Antibody substitutions against an SHSP domain

The target is an SHSP domain-containing protein from Tumebacillus: MNHFFQEQVLPMLHKLMPYGELGPRVEVRQTPDAVVVLAEIPGLKHPEHLDVRVQGTMITIRGEVIREDPEAEGHDLFYTERMYGRFSRSVPLPVAVVPDRVVAKYEDGMLRVTMQKDTLQPGTHVPVDFS

The starting antibody Fv, with its heavy chain (HC) and light chain (LC) each numbered sequentially, is: VH: QVQLVESGGGVVQPGRSLRLSCAASGFTFSSYGMHWVRQAPGKGLEWVAVIRTDPNQKYYTDSVKGRFTISRDNSKNTLYLQMNTLRAEDTAVYYCARGSDRIRVYNILGMDVWGKGTTVTVSS VL: DIQMTQSPSSLSASVGDRVTITCRASQSVLEALNWYQQKPGKAPKLLIYAADDLQSGVPSRFSGSGSGTDFTLTISSLQPEDFATYYCQQGITKVTTFGGGTKVEIK

This is the structural model for those sequences.
């Protein structure tokens, strides 16, 4: 094991594990009228800055968890599995949804995204009786 | 303190133009969508228009499309409503309102701060 | 556009009464339904956001419920300062709409 590996590579392996390409863990549910996505995003201080985009049968959730733990300043980090940093998670949906009919709530480290199902798909037309 | 103050109301003849202003203070104006809501004498609330944080994203109720233009100047913390081709049915109190910015709930158009309103009367 | 129908258009009640106001949307608005109070000569005041979230400073006698198309505002024990007109408003679309209002009057 050479000196370069000890000096350059091992410290990098001890860095915090960013969300990166993996993103938050998600769960997808349905009701008769909606698709609901739950995303585990603990420690999000500004959920209003989340970017939630819906296109066809895909949802994309982008954001950033910033480490704002003043008590940890002055401590030596030994080990962590906590996730920080920017993330982008795309998830397939079981049915098509209406892209502009989306509500998002963040509570207790969970993001809940509720999306209205597109009743026009597949093969459904808008009835002549308008609502 | 968060505050919205409308101005520019008055009495005008049908077919004329009027420009309303709304001065905002006590919050980061550029971070909020802004609305105009009107109320005719003795009637209910009628939403008129919204301009989002991107000033090119503007939406209007059908009865004012092509006649009214909403705009904002973030450097002056000011919202505007240009009202052209005014009609008698445009007579109302016009309220300026701030779009809700709820840290726990978002992507819902609500209006959590309102001005006192400015009165527009369209009559001959 | 989404039409919002409030019921009743007016009601008479006494202090201490339980008051229920309903709002129906012509199509689903999910949880994007807000409630406002307006007193004569005053600007509207947001009471409830996203169907059931009370705004800061709003008394706990106010509550909201519902989702989709059917929504209810409840005042559990009416107080003298609650005599006002109440409006629902759907916030799911950029072209948002208000209900016609419900005037709550002293019996």
């Amino acid at each position: 094991m050479n000196h370069f590996f000890q000096e350059q590579v091992l410290p990098m392996l001890h860095k915090l594990m960013p969300y990166g390409e993996l993103g938050p863990r998600v769960e997808v549910r349905q009701t008769p009228d909606a698709v609901v996505v739950l995303a585990e995003i603990p420690g999000l201080k500004h959920p209003e800055h989340l970017d939630v985009r819906v296109q066809g049968t895909m949802i994309t959730i982008r954001g950033e968890v910033i480490r704002e733990d003043p008590e940890a300043e002055g401590h030596d980090l030994f080990y962590t599995e906590r996730m920080y940093g920017r993330f982008s998670r795309s998830v397939p949906l079981p049915v098509a949804v209406v892209p502009d009919r989306v509500v998002a709530k963040y509570e207790d480290g969970m993001l809940r995204v509720t999306m209205q199902k597109d009743t026009l798909q597949p093969g459904t037309h808008v009835p002549v009786d308008f609502s | 303190q968060v505050q919205l103050v409308e101005s520019g109301g008055g009495v005008v003849q049908p077919g004329r133009s009027l420009r309303l202003s709304c001065a905002a203070s006590g919050f980061t104006f550029s971070s909020y969508g802004m609305h105009w809501v009107r109320q005719a004498p003795g009637k209910g609330l009628e939403w008129v228009a919204v301009i989002r944080t991107d000033p090119n994203q503007k939406y209007y109720t059908d009865s004012v499309k092509g006649r009214f233009t909403i705009s904002r100047d973030n450097s002056k913390n000011t919202l505007y409503l240009q009202m052209n081709t005014l009609r008698a049915e445009d007579t109302a109190v016009y309220y300026c309102a701030r779009g809700s910015d709820r840290i726990r709930v978002y992507n819902i158009l609500g209006m959590d701060v309102w001005g006192k309103g400015t009165t527009v009367t369209v009559s001959s | 556009d989404i039409q919002m129908t409030q019921s009743p258009s007016s009601l008479s009640a006494s202090v201490g009464d339980r008051v229920t106001i309903t709002c129906r949307a012509s199509q689903s608005v999910l949880e994007a339904l807000n409630w406002y109070q307006q007193k004569p000569g005053k600007a509207p005041k947001l009471l409830i956001y996203a169907a059931d979230d009370l705004q800061s400073g709003v008394p706990s006698r106010f509550s909201g419920s519902g989702s989709g198309t059917d929504f209810t505002l409840t005042i559990s024990s009416l107080q003298p300062e609650d005599f006002a007109t109440y409006y629902c408003q759907q916030g799911i679309t950029k072209v948002t709409t208000f209900g016609g209002g419900t005037k709550v009057e002293i019996k």

Nothing here is measured in a lab; every structure and outcome is a computer prediction.

We begin with HC Ile103 to Val and LC Ile92 to Val, which in silico look like a downgrade. In CDR-H3, residue 103 leaves the target's Pro47 for its Leu50, Ala104, Lys105, Tyr106 and Leu111. In CDR-L3, residue 92 stays against target Arg101. The longer list of neighbours doesn't explain the loss, and the start remains the parent sequence.

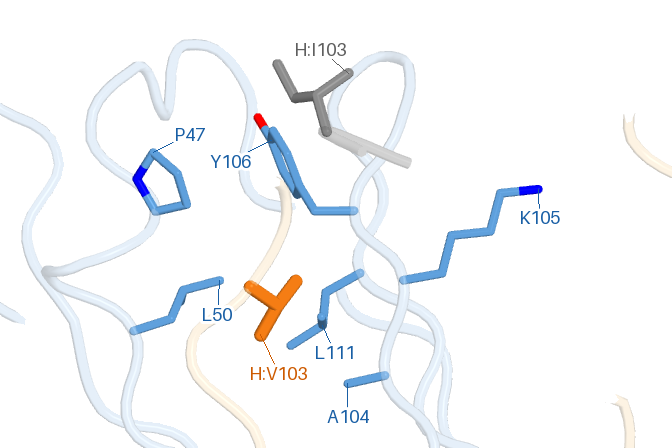
HC Ile103 to Val near target Pro47, Leu50 and Tyr106, with the old binder overlaid on the new pose, the old side chain gray, the new orange and target residues blue. Only one of the repeated predictions is pictured each time, with dashes for its possible hydrogen bonds; a bond that most other predictions lack is treated as absent in the text.

With HC Ile108 to Val and LC Ile92 to Leu, predicted binding goes up. Both keep their target partners, Val103 and Arg101 respectively, while HC Ile103, Arg104 and Tyr106 gain packing on target Lys105, Glu48 and Val102. Perhaps these small changes in hydrophobic shape let CDR-H3 settle better. Both substitutions enter the parent sequence.

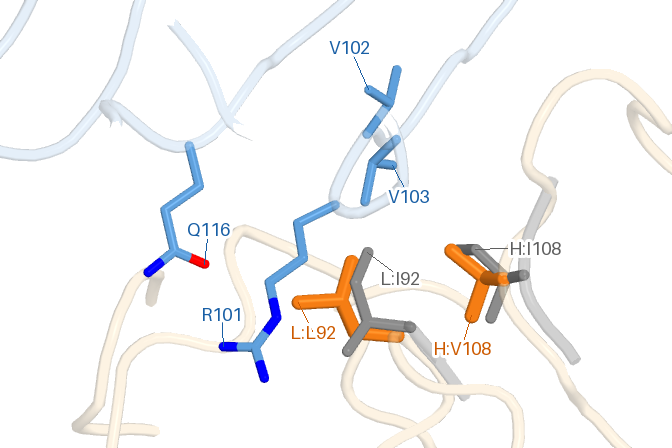
LC Ile92 to Leu and HC Ile108 to Val, with target Arg101, Val102 and Val103.

Now, HC Arg102 to Ser with LC Leu92 to Lys, versus the parent sequence: this variant is predicted to bind far more weakly. It cannot be placed reliably on the target. HC Arg102 only grazed target Glu48, while LC Leu92 lay against target Arg101, where a lysine might be repelled. We keep neither.

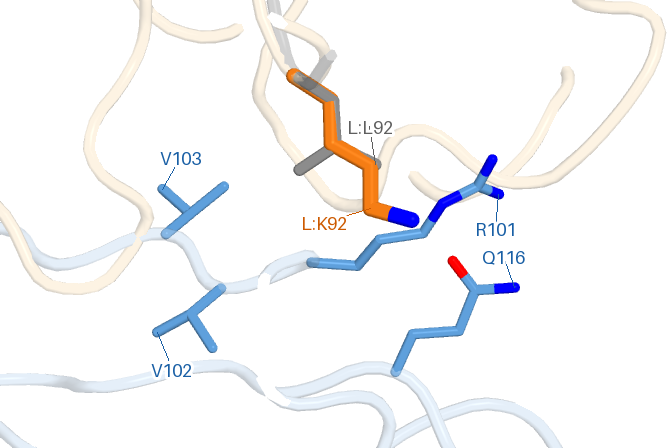
LC Leu92 to Lys, overlaid on the earlier pose, with target Arg101 and Val103.

HC Val105 to Phe and LC Leu30 to His appear to leave the modelled antibody much worse at binding. No dependable pose emerges. The valine sat against target Leu50, Asp51 and Val52, and the CDR-L1 leucine against target Val102, Val103, Thr114 and Gln116. Either ring might fit poorly there, and both are dropped.

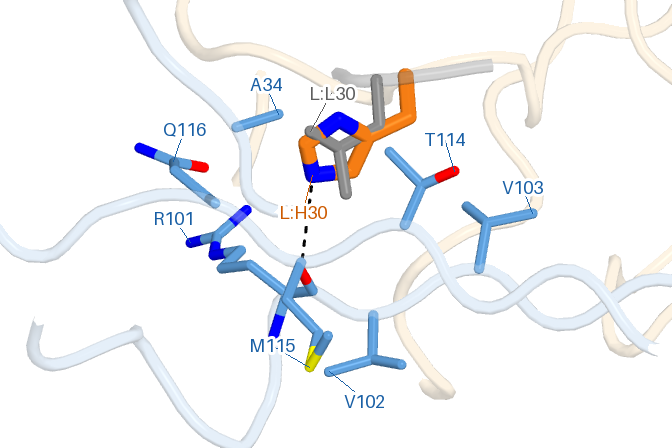
LC Leu30 to His, with target Val102, Val103, Thr114 and Gln116.

Take HC Tyr106 to Trp, LC Glu31 to Lys and LC Leu92 to Ile: together they seem to hurt predicted binding badly. The pose shifts. Tyrosine lay against target Asp100 and Val102, but tryptophan just brushes Asp100. Residue 31 loses target Thr114, while residue 92 stays on Arg101. LC Asp52 also loses its salt bridge to target Lys105, possibly because the charge reversal disturbs that area. The parent sequence stands.

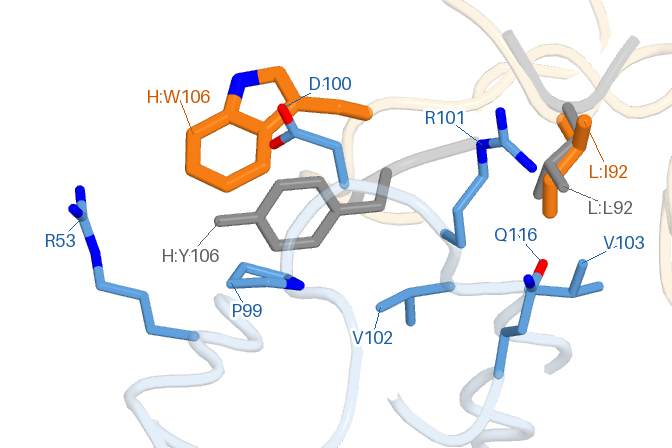
HC Tyr106 to Trp and LC Leu92 to Ile, with target Asp100, Arg101 and Val102.

Checked in silico, HC Arg104 to His, HC Val105 to Ser and LC Ala50 to Ile look like a wash. The HC pair let go of target Glu48 and Leu50 through Val52. In CDR-L2, the isoleucine reaches target Val103 and Lys105, where alanine had no lasting contact. Gains may offset losses, and nothing carries forward.

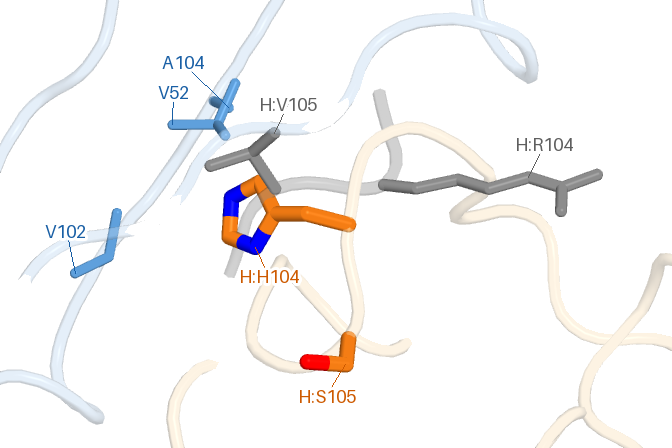
HC Val105 to Ser and Arg104 to His, old binder overlaid on the new pose, with target Val52, Val102 and Ala104.

What happens with HC Asp101 to Phe and LC Leu30 to Arg is that predicted binding drops sharply. The pose becomes too uncertain to read. The aspartate had no regular target partner, but the leucine covered a partly hydrophobic patch, where a charge near target Arg101 could be costly. Both are set aside.

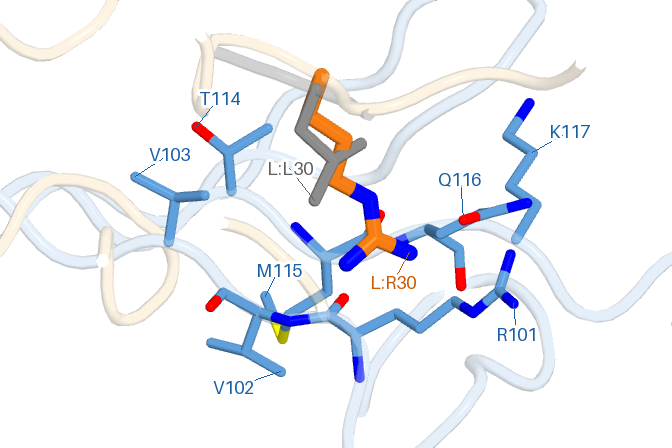
LC Leu30 to Arg, overlaid on the earlier pose, with target Arg101, Val103 and Thr114.

So, HC Tyr106 to Phe with LC Ala50 to Ile, against the parent sequence: they are predicted to bind about equally. Phenylalanine keeps target Asp100 and Val102 and adds Arg53 and Pro99, while isoleucine again reaches target Val103. The tyrosine hydroxyl seems dispensable here, but the extra packing brings no clear benefit, so the parent sequence stays.

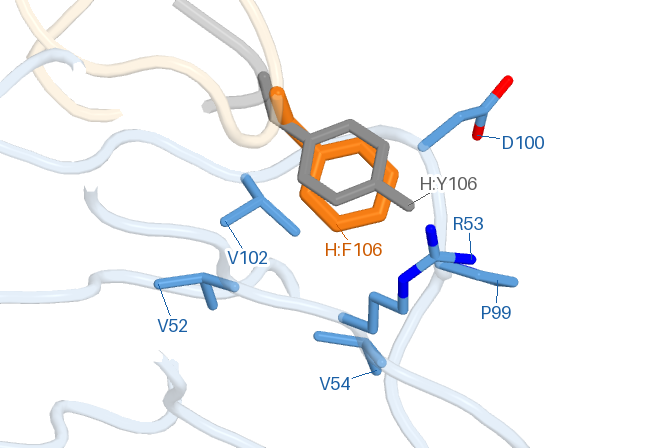
HC Tyr106 to Phe, with target Arg53, Pro99, Asp100 and Val102.

In this model, HC Val105 to Trp and LC Leu30 to His appear to weaken binding. The pose shifts, and residue 105 trades target Leu50 through Val52 for Val103 through Lys105, while HC Ile103 loses its hold on that strand. Histidine keeps leucine's partners except target Val102. Both His30 variants fall behind, but both also enlarge HC residue 105, so the cause stays open. We discard the pair.

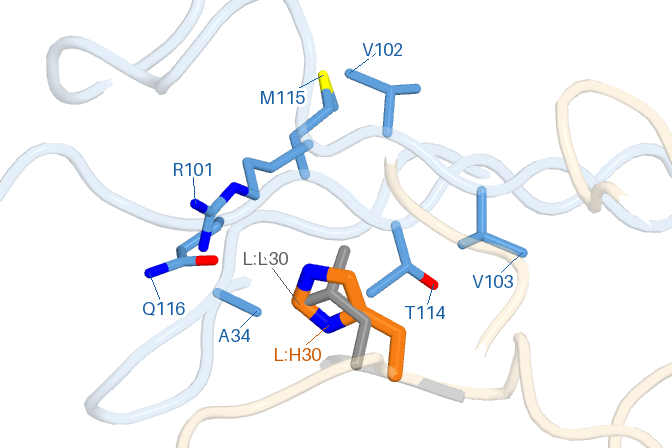
LC Leu30 to His, with target Val103, Thr114 and Gln116.

As for LC Gln27 to Asn and LC Leu30 to Met, they seem to do predicted binding considerable harm. Asparagine, one carbon shorter, loses glutamine's hydrogen bond to target Arg101. Methionine covers much of the old patch, adding target Arg101 and Met115 but losing Val102, and CDR-H3 sheds packing too. Reach and shape may matter more than hydrophobicity alone. Neither is kept.

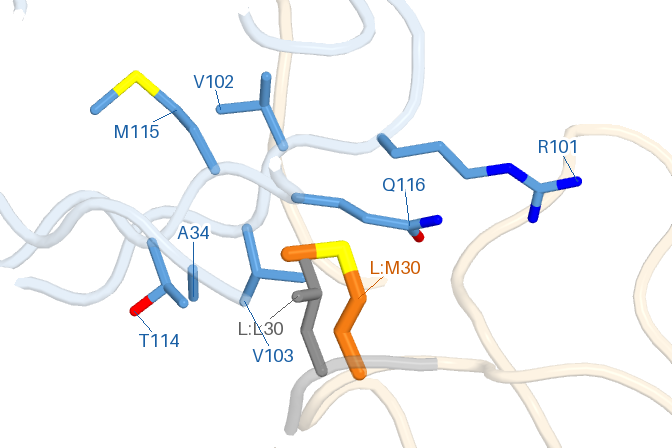
LC Leu30 to Met, with target Arg101, Val103, Thr114 and Met115.

Next come HC Ile103 to Tyr and LC Ser28 to Thr, which in silico look like an upgrade. The pose shifts, with residue 103 leaving target Ala104 through Tyr106 for Pro47, and aromatic rings often sit well on proline. Serine only skimmed target Arg101 and Gln116, whereas threonine, with its extra methyl, rests on Asp33 and Gln116. Either could contribute, and both join the parent sequence.

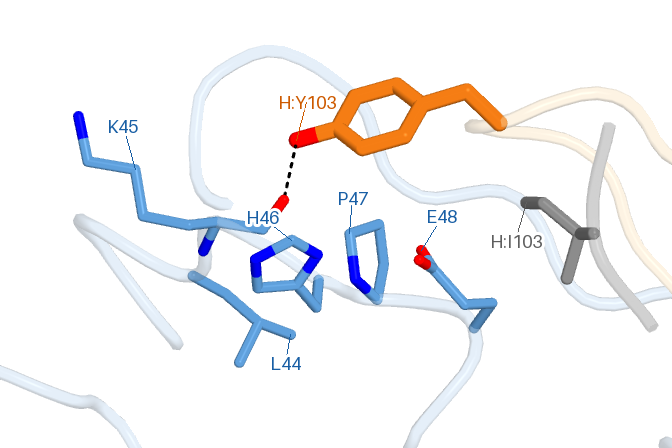
HC Ile103 to Tyr, old binder overlaid on the new pose, with target Leu44 through Glu48.

With Asp101 to Arg, Tyr103 to Leu and Tyr106 to Gln, all in HC, predicted binding stays put. Residue 101 still has no stable partner. Residue 103 moves from target Pro47 to Glu48, making a backbone hydrogen bond. Residue 106 gives up packing and hydrogen bonds at target Pro47 and Glu48 and meets Phe130, but keeps its backbone bond to Ala104, which may matter more than its ring. The parent sequence is unchanged.

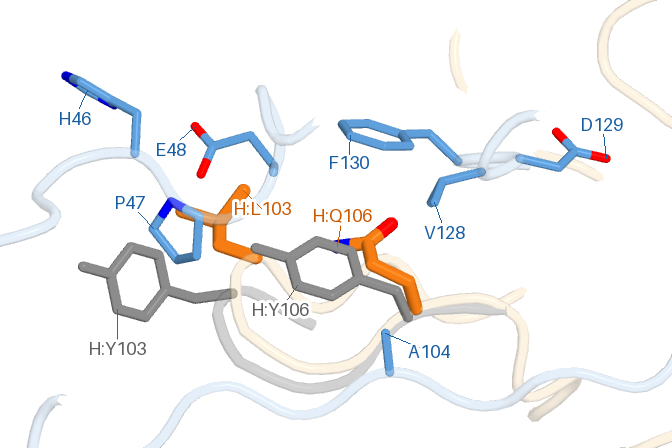
HC Tyr106 to Gln and Tyr103 to Leu, with target Pro47, Glu48, Ala104 and Phe130.

Set HC Tyr106 to Gln and HC Asn107 to Glu against the parent sequence, and the variant is predicted to bind more weakly. In a shifted pose, glutamine rests on target Val102 without the backbone bond to Ala104. Glutamate, whose charged side chain cannot donate a hydrogen bond, lacks asparagine's bond to the Val102 backbone. Gln106 was tolerated before, which casts suspicion on Glu107, though the accompanying substitutions differ. We drop both.

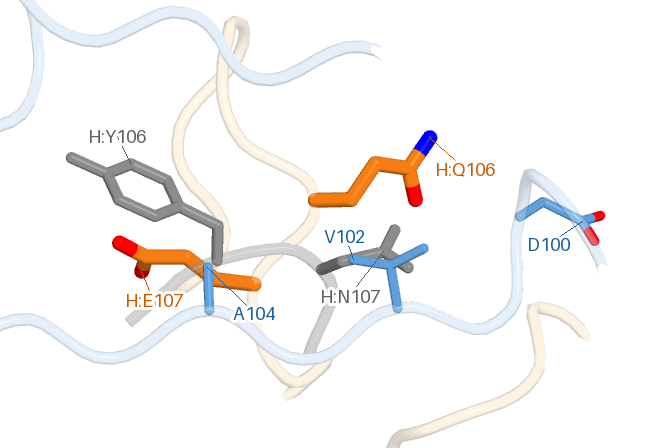
HC Tyr106 to Gln and Asn107 to Glu, old binder overlaid on the new pose, with target Asp100, Val102 and Ala104.

LC Ala32 to Gly and LC Asp53 to Ser appear to leave the modelled antibody no better or worse. Residue 32 only grazes target Val103 either way. Serine hydrogen-bonds to target Lys105 and Glu107, where aspartate had no steady partner. But the pose shifts, and HC Val108 and LC Thr28 lose their packing, perhaps cancelling the gain. Neither is adopted.

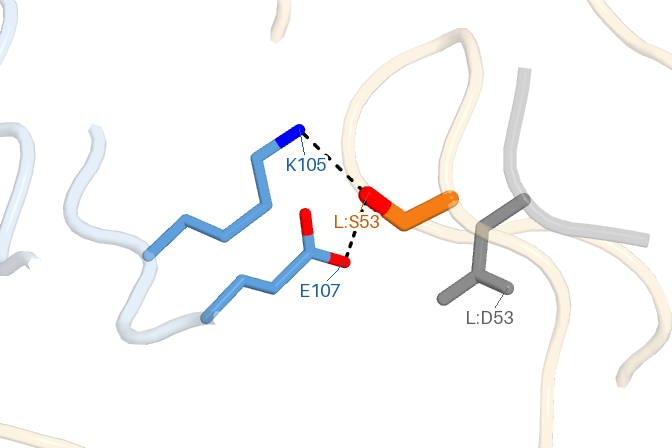
LC Asp53 to Ser, with target Lys105 and Glu107.

Now consider Tyr103 to Trp, Tyr106 to Val and Asn107 to Gly, all in HC: they seem to help predicted binding. Tryptophan extends tyrosine's contact with target Pro47 to Leu44, Lys45, His46 and Tyr106. Valine gives up target Pro47 and Glu48 but keeps the backbone bond to Ala104. Glycine loses the bond to target Val102, so that bond seems dispensable. The smaller residues may let the loop accommodate the larger ring, and all three are kept.

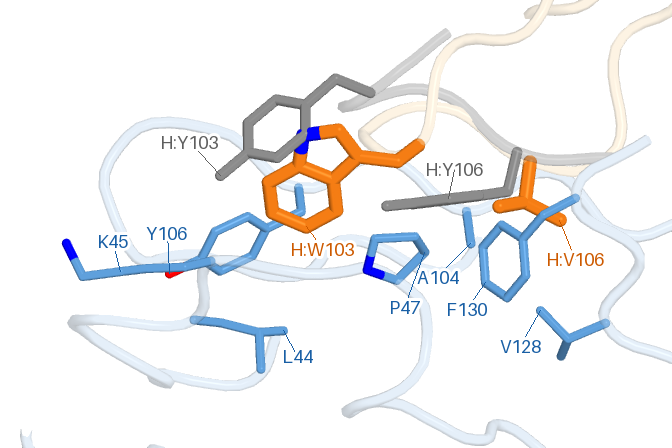
HC Tyr103 to Trp and Tyr106 to Val, with target Leu44, Lys45, Pro47, Ala104 and Tyr106.

That variant is the best overall, carrying HC Trp103, Val106, Gly107 and Val108 with LC Thr28 and Leu92. It is predicted to bind far better than the start, though its modelled interface is only moderately certain. Its sequence is: VH: QVQLVESGGGVVQPGRSLRLSCAASGFTFSSYGMHWVRQAPGKGLEWVAVIRTDPNQKYYTDSVKGRFTISRDNSKNTLYLQMNTLRAEDTAVYYCARGSDRWRVVGVLGMDVWGKGTTVTVSS VL: DIQMTQSPSSLSASVGDRVTITCRASQTVLEALNWYQQKPGKAPKLLIYAADDLQSGVPSRFSGSGSGTDFTLTISSLQPEDFATYYCQQGLTKVTTFGGGTKVEIK

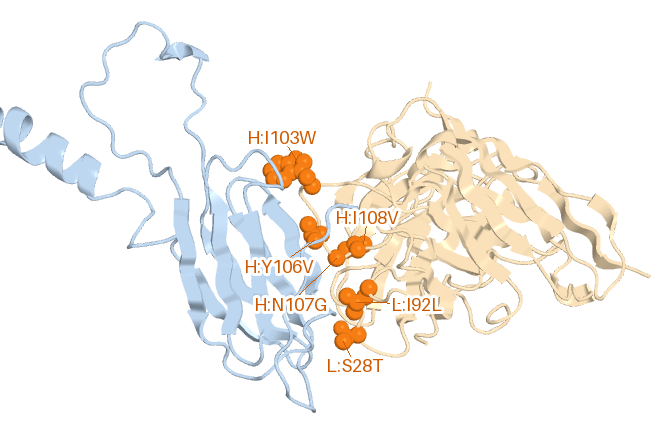
The final complex, with the target pale blue, the binder pale orange and side chains that differ from the start as orange spheres.

So what does this target want? Substitutions always came in groups, so any single preference is an inference. The predictions favor a CDR-H3 lying along the target's strand from Val102 to Glu107, with backbone hydrogen bonds from HC Arg104 to target Tyr106 and from HC Val106 to target Ala104. They favor a large aromatic at HC 103 against the target's loop from Leu44 to Pro47, followed by compact residues at HC 105 through 108.

On the light chain, they favor Leu30 over target Val103 and Thr114, Thr28 by target Asp33 and Gln116, and Gln27 and Leu92 on target Arg101. Complementary charges complete the modelled interface: LC Glu31, Asp52 and Lys94 pair with target Arg112, Lys105 and Asp100, respectively.

They argue against replacing LC Leu30, shortening LC Gln27, or putting positive charge at LC 31 or 92, a bulky ring at HC 105 or glutamate at HC 107. And extra contacts alone are a poor guide, since several variants gain them with no predicted improvement.